# Substitutions in a minibinder against ribonuclease VapC

The binder covers a largely helical surface of ribonuclease VapC from Actinomycetota, where a group of leucines lies among acidic side chains and an arginine-bearing loop. All structures and outcomes here are computational predictions, not laboratory measurements.

Target sequence: MTVYYLDTSVALRALLGHSPSAADWIDGVSADPDHDLVTSRLLQTELTRVLRRERLPVALRNELLDVVDVLPVTDGVLAAAESIEPHVKTLDAVHLGSVIAAGLDATIVTHDAGMRAAAEHLGYPCHDPVSET

Starting binder, 71 residues: MRRRRRDEERRGLLSEDWPVLIGLYRRLAALERLKRERNLDGDPEIDAMIEVVRAEIAMVEREREELARQQ

Modelled complex:
Amino acid sequence: MTVYYLDTSVALRALLGHSPSAADWIDGVSADPDHDLVTSRLLQTELTRVLRRERLPVALRNELLDVVDVLPVTDGVLAAAESIEPHVKTLDAVHLGSVIAAGLDATIVTHDAGMRAAAEHLGYPCHDPVSET
Amino acid sequence: MRRRRRDEERRGLLSEDWPVLIGLYRRLAALERLKRERNLDGDPEIDAMIEVVRAEIAMVEREREELARQQ
């Protein structure tokens, strides 16, 4: 069982049709019973805000959210995010905090260099399906 | 609790017809922005273009719903 944590940089590019390779990767992982695809409730908020900004229907987010397990943003997640020593954007820290608080042995799936650097510093492997064609 | 969709009928949905549907919604948004920015309220040509795109969206959505039901 391999656990993948999906961040916003990959999710948005797949959802909005900007990365066919990320979309293919997500489809493949979600169809494989040996893999789990996990994210934060924060991702739902981030997707929704982008869809509203782009004047696209909010319901479009469901095509992605229906194939991932969504972790809640608890006080424990926020405390974990606050404890992250490497400099990282606040929302990225909340994503990593979700992995830490859940005790997940996860691969961080990201196209964001700052997220990747912070995750690797914390000892998490990373994967970028946007860059892999 | 959200149910994950991992059956074979869902395989490839983000990579097959989904980009077509997203492209249509983007085209619709672009036309509506053009209408607003160029003050084309009531212009029959841009309204006809918008309705064509809306009809294409409805067709793609109907086809996707039918595919989902065949399982």

The starting binder meets this surface with an arginine-rich N-terminal loop and two helices. Each variant is built from, and compared with, the best design so far, called the incumbent. All substitutions are in the binder, and target residues are always identified as such.

## 1. R26->V and R36->W

Under R26->V and R36->W, the predicted affinity of the binder does not move appreciably. In helix 1, R26 lies against target L16 and H18 and hydrogen-bonds to both, whereas V26 only grazes target L56. W36 removes a positive charge near target R55 but finds no lasting contact, and the pose shifts, bringing binder R33 near that same arginine. Losses and gains may offset each other. The starting design remains the incumbent.

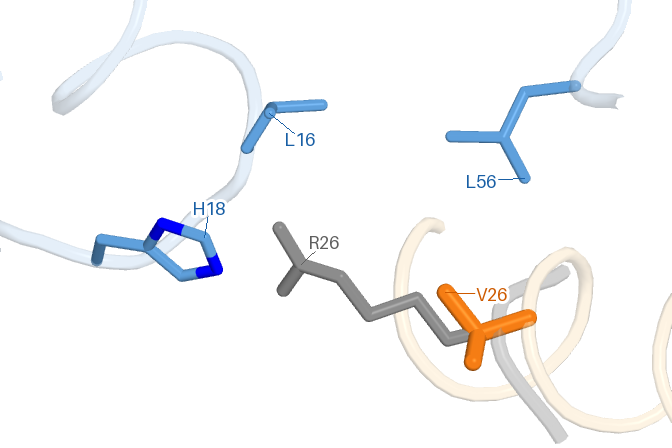
R26->V is shown with the old side chain in gray, the new one in orange, and target L16, H18 and L56 in blue. Here and below, any dashes link polar atoms that lie close in one sampled model; some don't hold up in repeat predictions, and the text doesn't count them.

## 2. W18->L

W18->L in the binder is expected to lower affinity for the target. W18, in helix 1, rests against target L15, L60 and E63 and hydrogen-bonds to the backbone of target L15. Leucine is smaller and has no side-chain donor, so it probably cannot fill both roles. The variant has no reliable placement on the target and is dropped.

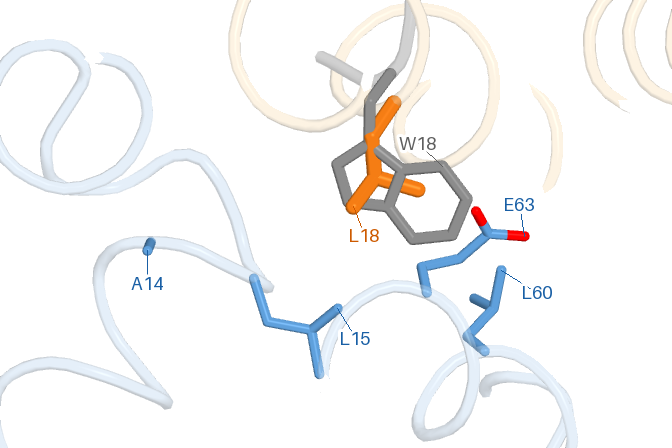
W18->L is shown with target A14, L15, L60 and E63.

## 3. R2->K and I22->M

R2->K with I22->M is predicted to render the binder less potent at binding than the incumbent. Loop residue R2 has no stable target contact, while I22 in helix 1 sits against target L16. Exchanging a branched interface side chain for flexible methionine is the likelier cause, but the substitutions are not separated and the new pose is uncertain. Neither is kept.

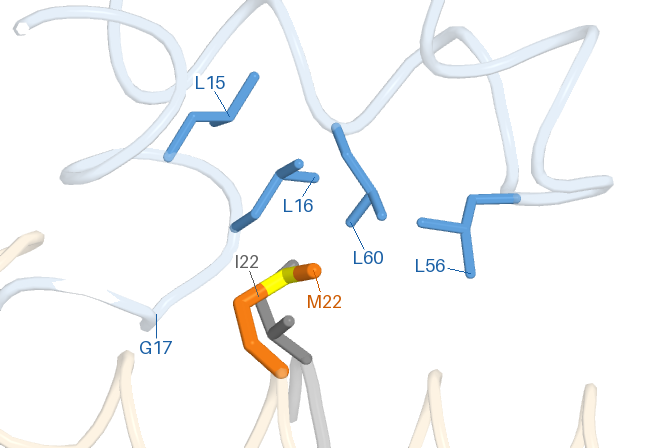
I22->M is shown with target L15, L16, G17, L56 and L60.

## 4. W18->R

Under W18->R, the modelled affinity moves sharply downward, and the incumbent stands. Arginine brings a charge to the site where the indole ring meets target L15 and L60. Although target E63 is a potential partner, no dependable pose emerges, suggesting that charge pairing cannot replace the nonpolar packing here.

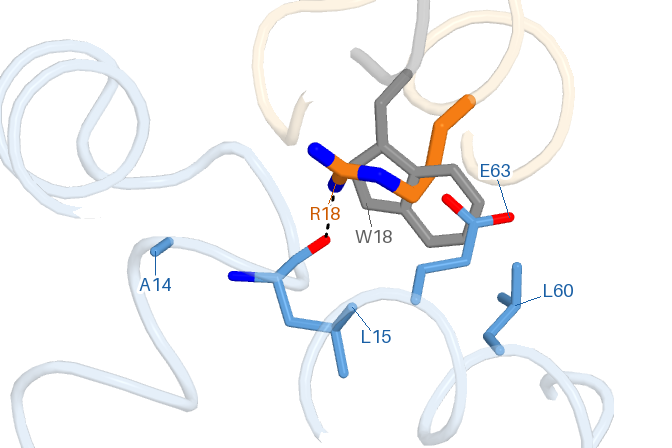
W18->R is shown with target A14, L15, L60 and E63.

## 5. G12->Y and S15->A

G12->Y and S15->A together are expected to lower affinity. In the loop, G12 only brushes target D27, but S15 contacts target A23 and hydrogen-bonds to target D24 and D27. Alanine lacks the hydroxyl that suits these carboxylates, and tyrosine may crowd or restrict the loop. Either could explain why the variant cannot be placed with confidence, and both are discarded.

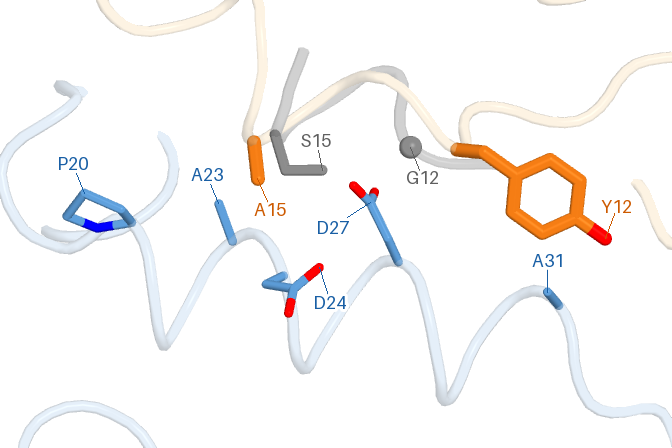
S15->A and G12->Y are shown with target P20, A23, D24, D27 and A31.

## 6. R6->H

R6->H is predicted to leave the binder about as potent at binding as the incumbent. This loop position trades a contact with target S30 for one with target P33. The arginine forms no salt bridge in this design, which may explain why its charge can be spared. The starting design is retained.

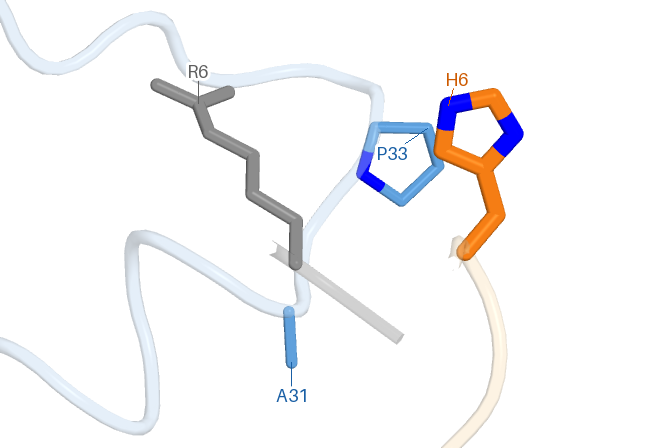
R6->H is shown with target A31 and P33, with the old binder laid onto the new pose.

## 7. E9->L and L13->G

Under E9->L and L13->G, the computed affinity moves upward. Loop position 9 has no persistent contact before or after. L13 only skims target D27 and E63, whereas G13 makes a backbone hydrogen bond to target E63, and neighboring binder L14 gains packing against target L15. Glycine's conformational freedom may let the loop settle closer, although its contribution is not isolated. This variant becomes the incumbent.

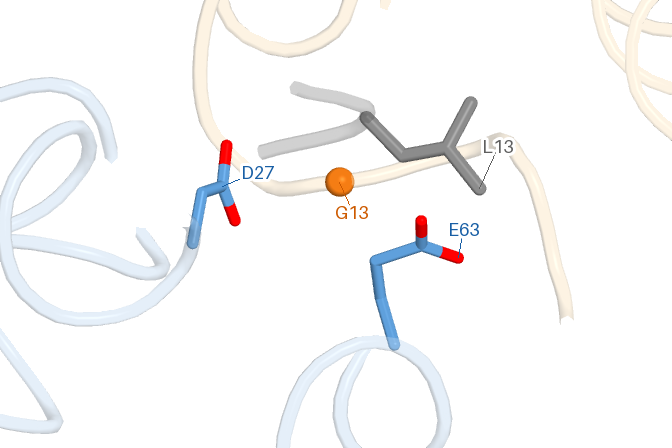
L13->G is shown with target D27 and E63.

## 8. W18->M

W18->M is expected to lower affinity greatly. Methionine is nonpolar, but it offers neither a broad ring to target L15, L60 and E63 nor a side-chain donor to the backbone of target L15. The pose is unresolved, and hydrophobicity alone again appears insufficient. The incumbent keeps W18.

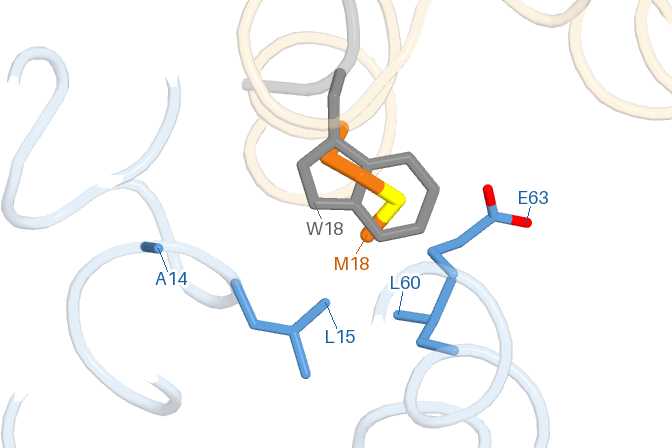
W18->M is shown with target A14, L15, L60 and E63.

## 9. I22->V and R64->Y

I22->V with R64->Y is predicted to render the binder far less potent at binding. In the incumbent, I22 touches target L16 and L60, and R64 in helix 2 forms a salt bridge with target E63. Valine shortens the nonpolar side chain, and tyrosine removes the charge. Either loss could matter, and there is no trustworthy pose to help distinguish them. The pair is rejected.

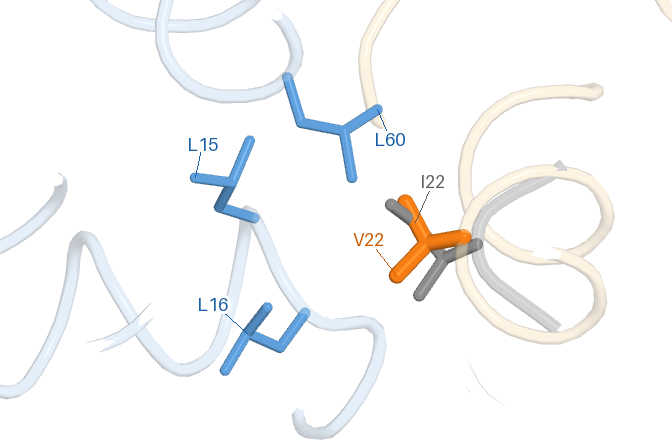
I22->V is shown with target L15, L16 and L60.

## 10. L14->V and R26->H

Under L14->V and R26->H, the predicted affinity moves steeply downward. Loop residue L14 nestles among target L15, A23, I26 and E63, with a backbone hydrogen bond to target D27. The shorter valine may underfill this site, while histidine may not reproduce the hydrogen bonds from R26 to target L16 and H18. The new placement is uncertain and the cause cannot be assigned, and neither substitution is kept.

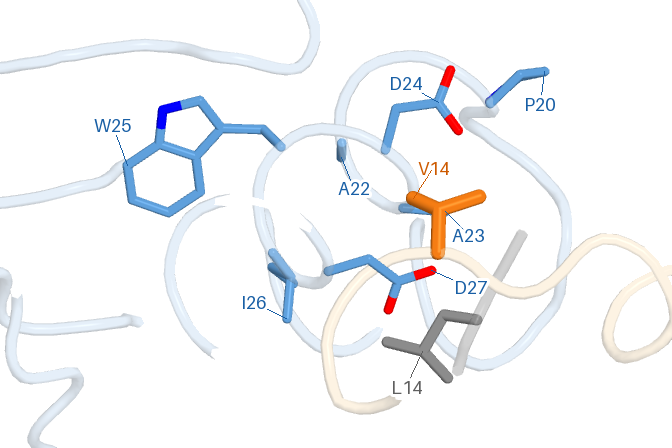
L14->V is shown with target residues including A23, I26 and D27, with the variant laid onto the earlier design's pose.

## 11. R10->Y and R26->L

R10->Y and R26->L are expected to leave affinity essentially intact. Loop position 10 loses a salt bridge with target D66 and gains no regular partner. L26 gives up the arginine's contacts with target L16 and H18 and leans on target L56 instead. Nonpolar packing may thus compensate for the lost polar interactions. The incumbent is unchanged.

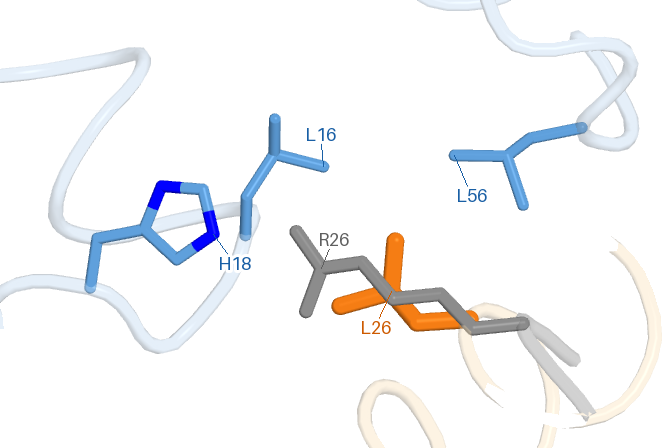
R26->L is shown with target L16, H18 and L56.

## 12. R4->A and R36->E

R4->A with R36->E is predicted to render the binder more potent at binding. E36 turns a like-charge encounter with target R55 into a salt bridge. In the loop, R4 has no stable contact in the incumbent, and A4 lightly touches target D66 and V67. Binder R6 also gains a salt bridge with target E63 and packing against target V67, while binder L9 meets target D66. Charge reversal is a plausible explanation, but the loop may contribute too. Both substitutions are carried forward.

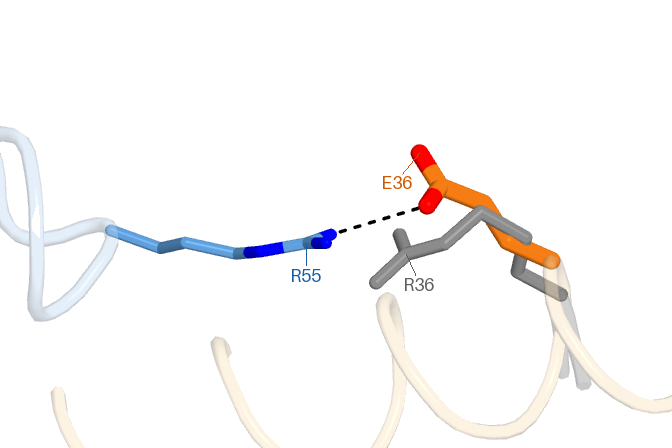
R36->E is shown with target R55.

## 13. R26->F

Under R26->F, the modelled affinity moves upward. The arginine's hydrogen bonds to target H18 and the backbone of target L16 give way to packing against target L16, E54 and L56. The phenyl ring spans both target leucines, whereas valine and leucine at this position reach only target L56. That broader nonpolar contact probably outweighs the lost hydrogen bonds. F26 joins the incumbent.

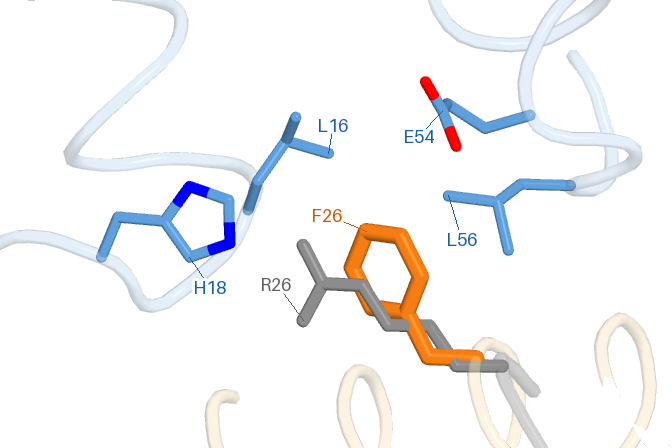
R26->F is shown with target L16, H18, E54 and L56.

## 14. R10->K and W18->L

R10->K and W18->L together are expected to lower affinity. Neither R10 nor K10 engages the target consistently in this background. L18 still touches target E63 but loses the tryptophan's hydrogen bond and its packing against target L15 and L60. Binder R6 also loses its salt bridge with target E63, and binder Y25 its contact with target L60. The contacts point to position 18 as the likely cause, and the pair is dropped.

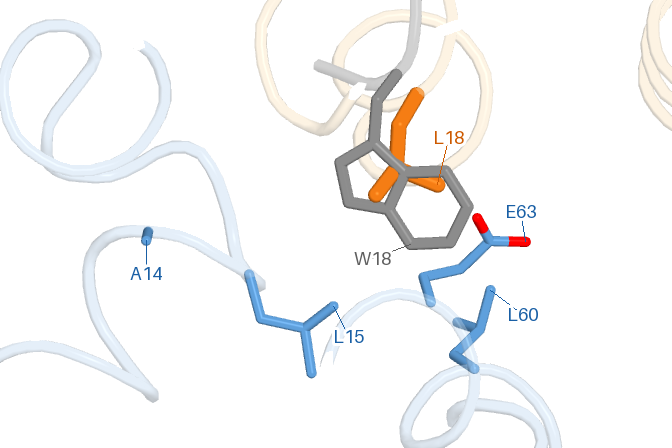
W18->L is shown with target A14, L15, L60 and E63.

## 15. E56->Q

E56->Q is predicted to leave the binder about equally potent at binding. This helix 2 position has no sustained target contact with either side chain, consistent with its charge mattering little. Elsewhere, binder A4, R5 and R6 lose interactions with target D66, P33 and D27, respectively, at no evident cost. The incumbent stands.

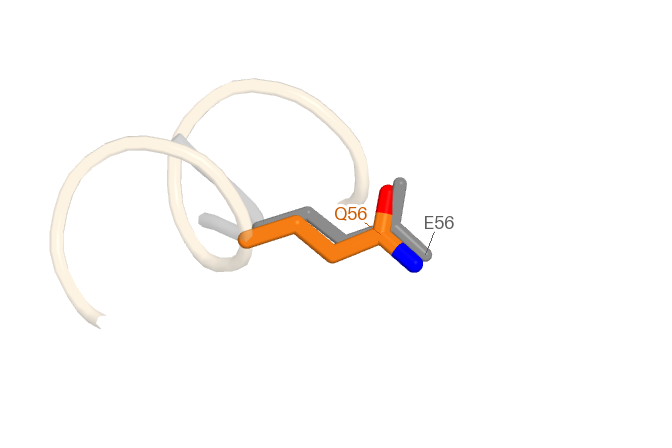
E56->Q is shown with no target residue close enough to be drawn.

## 16. M1->S and R5->K

Under M1->S and R5->K, the computed affinity stays about level. M1 and R5 rest against target D69 and P33, respectively, and neither replacement holds a contact. Binder R3 also releases target D69, and binder A4 loses its backbone hydrogen bond with target D66. These N-terminal contacts therefore seem to add little. The substitutions are not adopted.

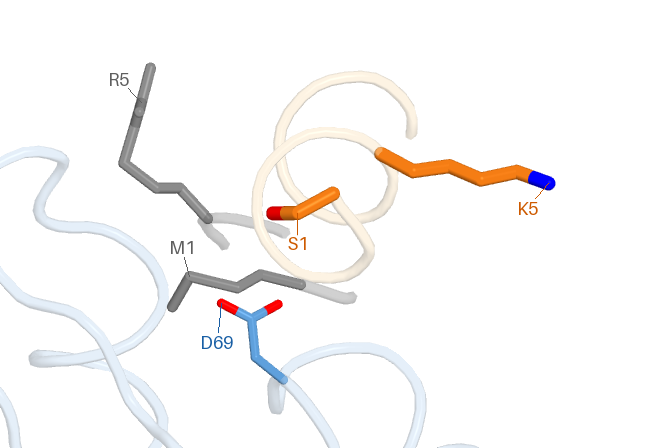
R5->K and M1->S are shown with target D69, with the old binder laid onto the new pose.

## 17. W18->L

W18->L alone is expected to lower the affinity of the incumbent. Leucine again retains only the contact with target E63, leaving target L15 and L60, and binder R6 loses interactions with target E63 and V67. W18->L is thus enough to cause a decline without the R10->K of variant 14, even with the improvements made elsewhere. The tryptophan stays.

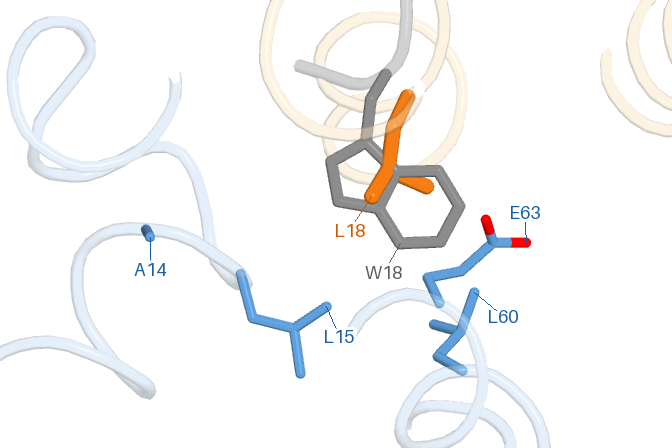
W18->L is shown with target A14, L15, L60 and E63.

## Final design and the preferences of the target

The best design is variant 13, which carries R4->A, E9->L, L13->G, R26->F and R36->E. It is predicted to bind far better than the starting design, and its interface is modelled with confidence.

Final sequence: MRRARRDELRRGGLSEDWPVLIGLYFRLAALERLKEERNLDGDPEIDAMIEVVRAEIAMVEREREELARQQ

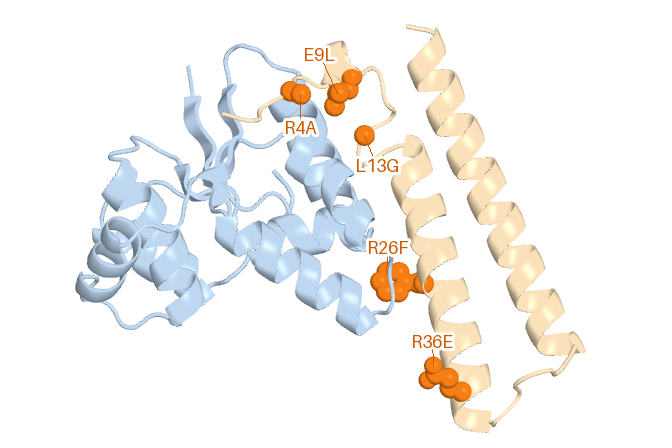
The whole final complex is shown with the target in pale blue, the binder in pale orange, and side chains that differ from the start as orange spheres.

The predictions favor a nonpolar face on helix 1 that covers target L15, L16, L56 and L60. Position 18 calls for tryptophan, which combines broad packing with a hydrogen bond to the target backbone. Position 26 does best with phenylalanine among the residues tried, the only gain traced to a single substitution. I22 and Y25 complete this face, although Y25 is never varied.

Around this core, the evidence comes from paired substitutions and is less specific. The favored loop has a flexible G13, a nonpolar L14 and an S15 hydroxyl facing target D24 and D27. The favored charges are complementary, with E36 opposite target R55 and R64 opposite target E63. Binder positions 1, 5 and 56 tolerate the changes tried.

The predictions argue most directly against replacing W18 with a smaller or positively charged side chain. More tentatively, they disfavor shortening L14, replacing I22 with valine or methionine, removing the S15 hydroxyl or the R64 charge, and leaving a positive charge at position 36.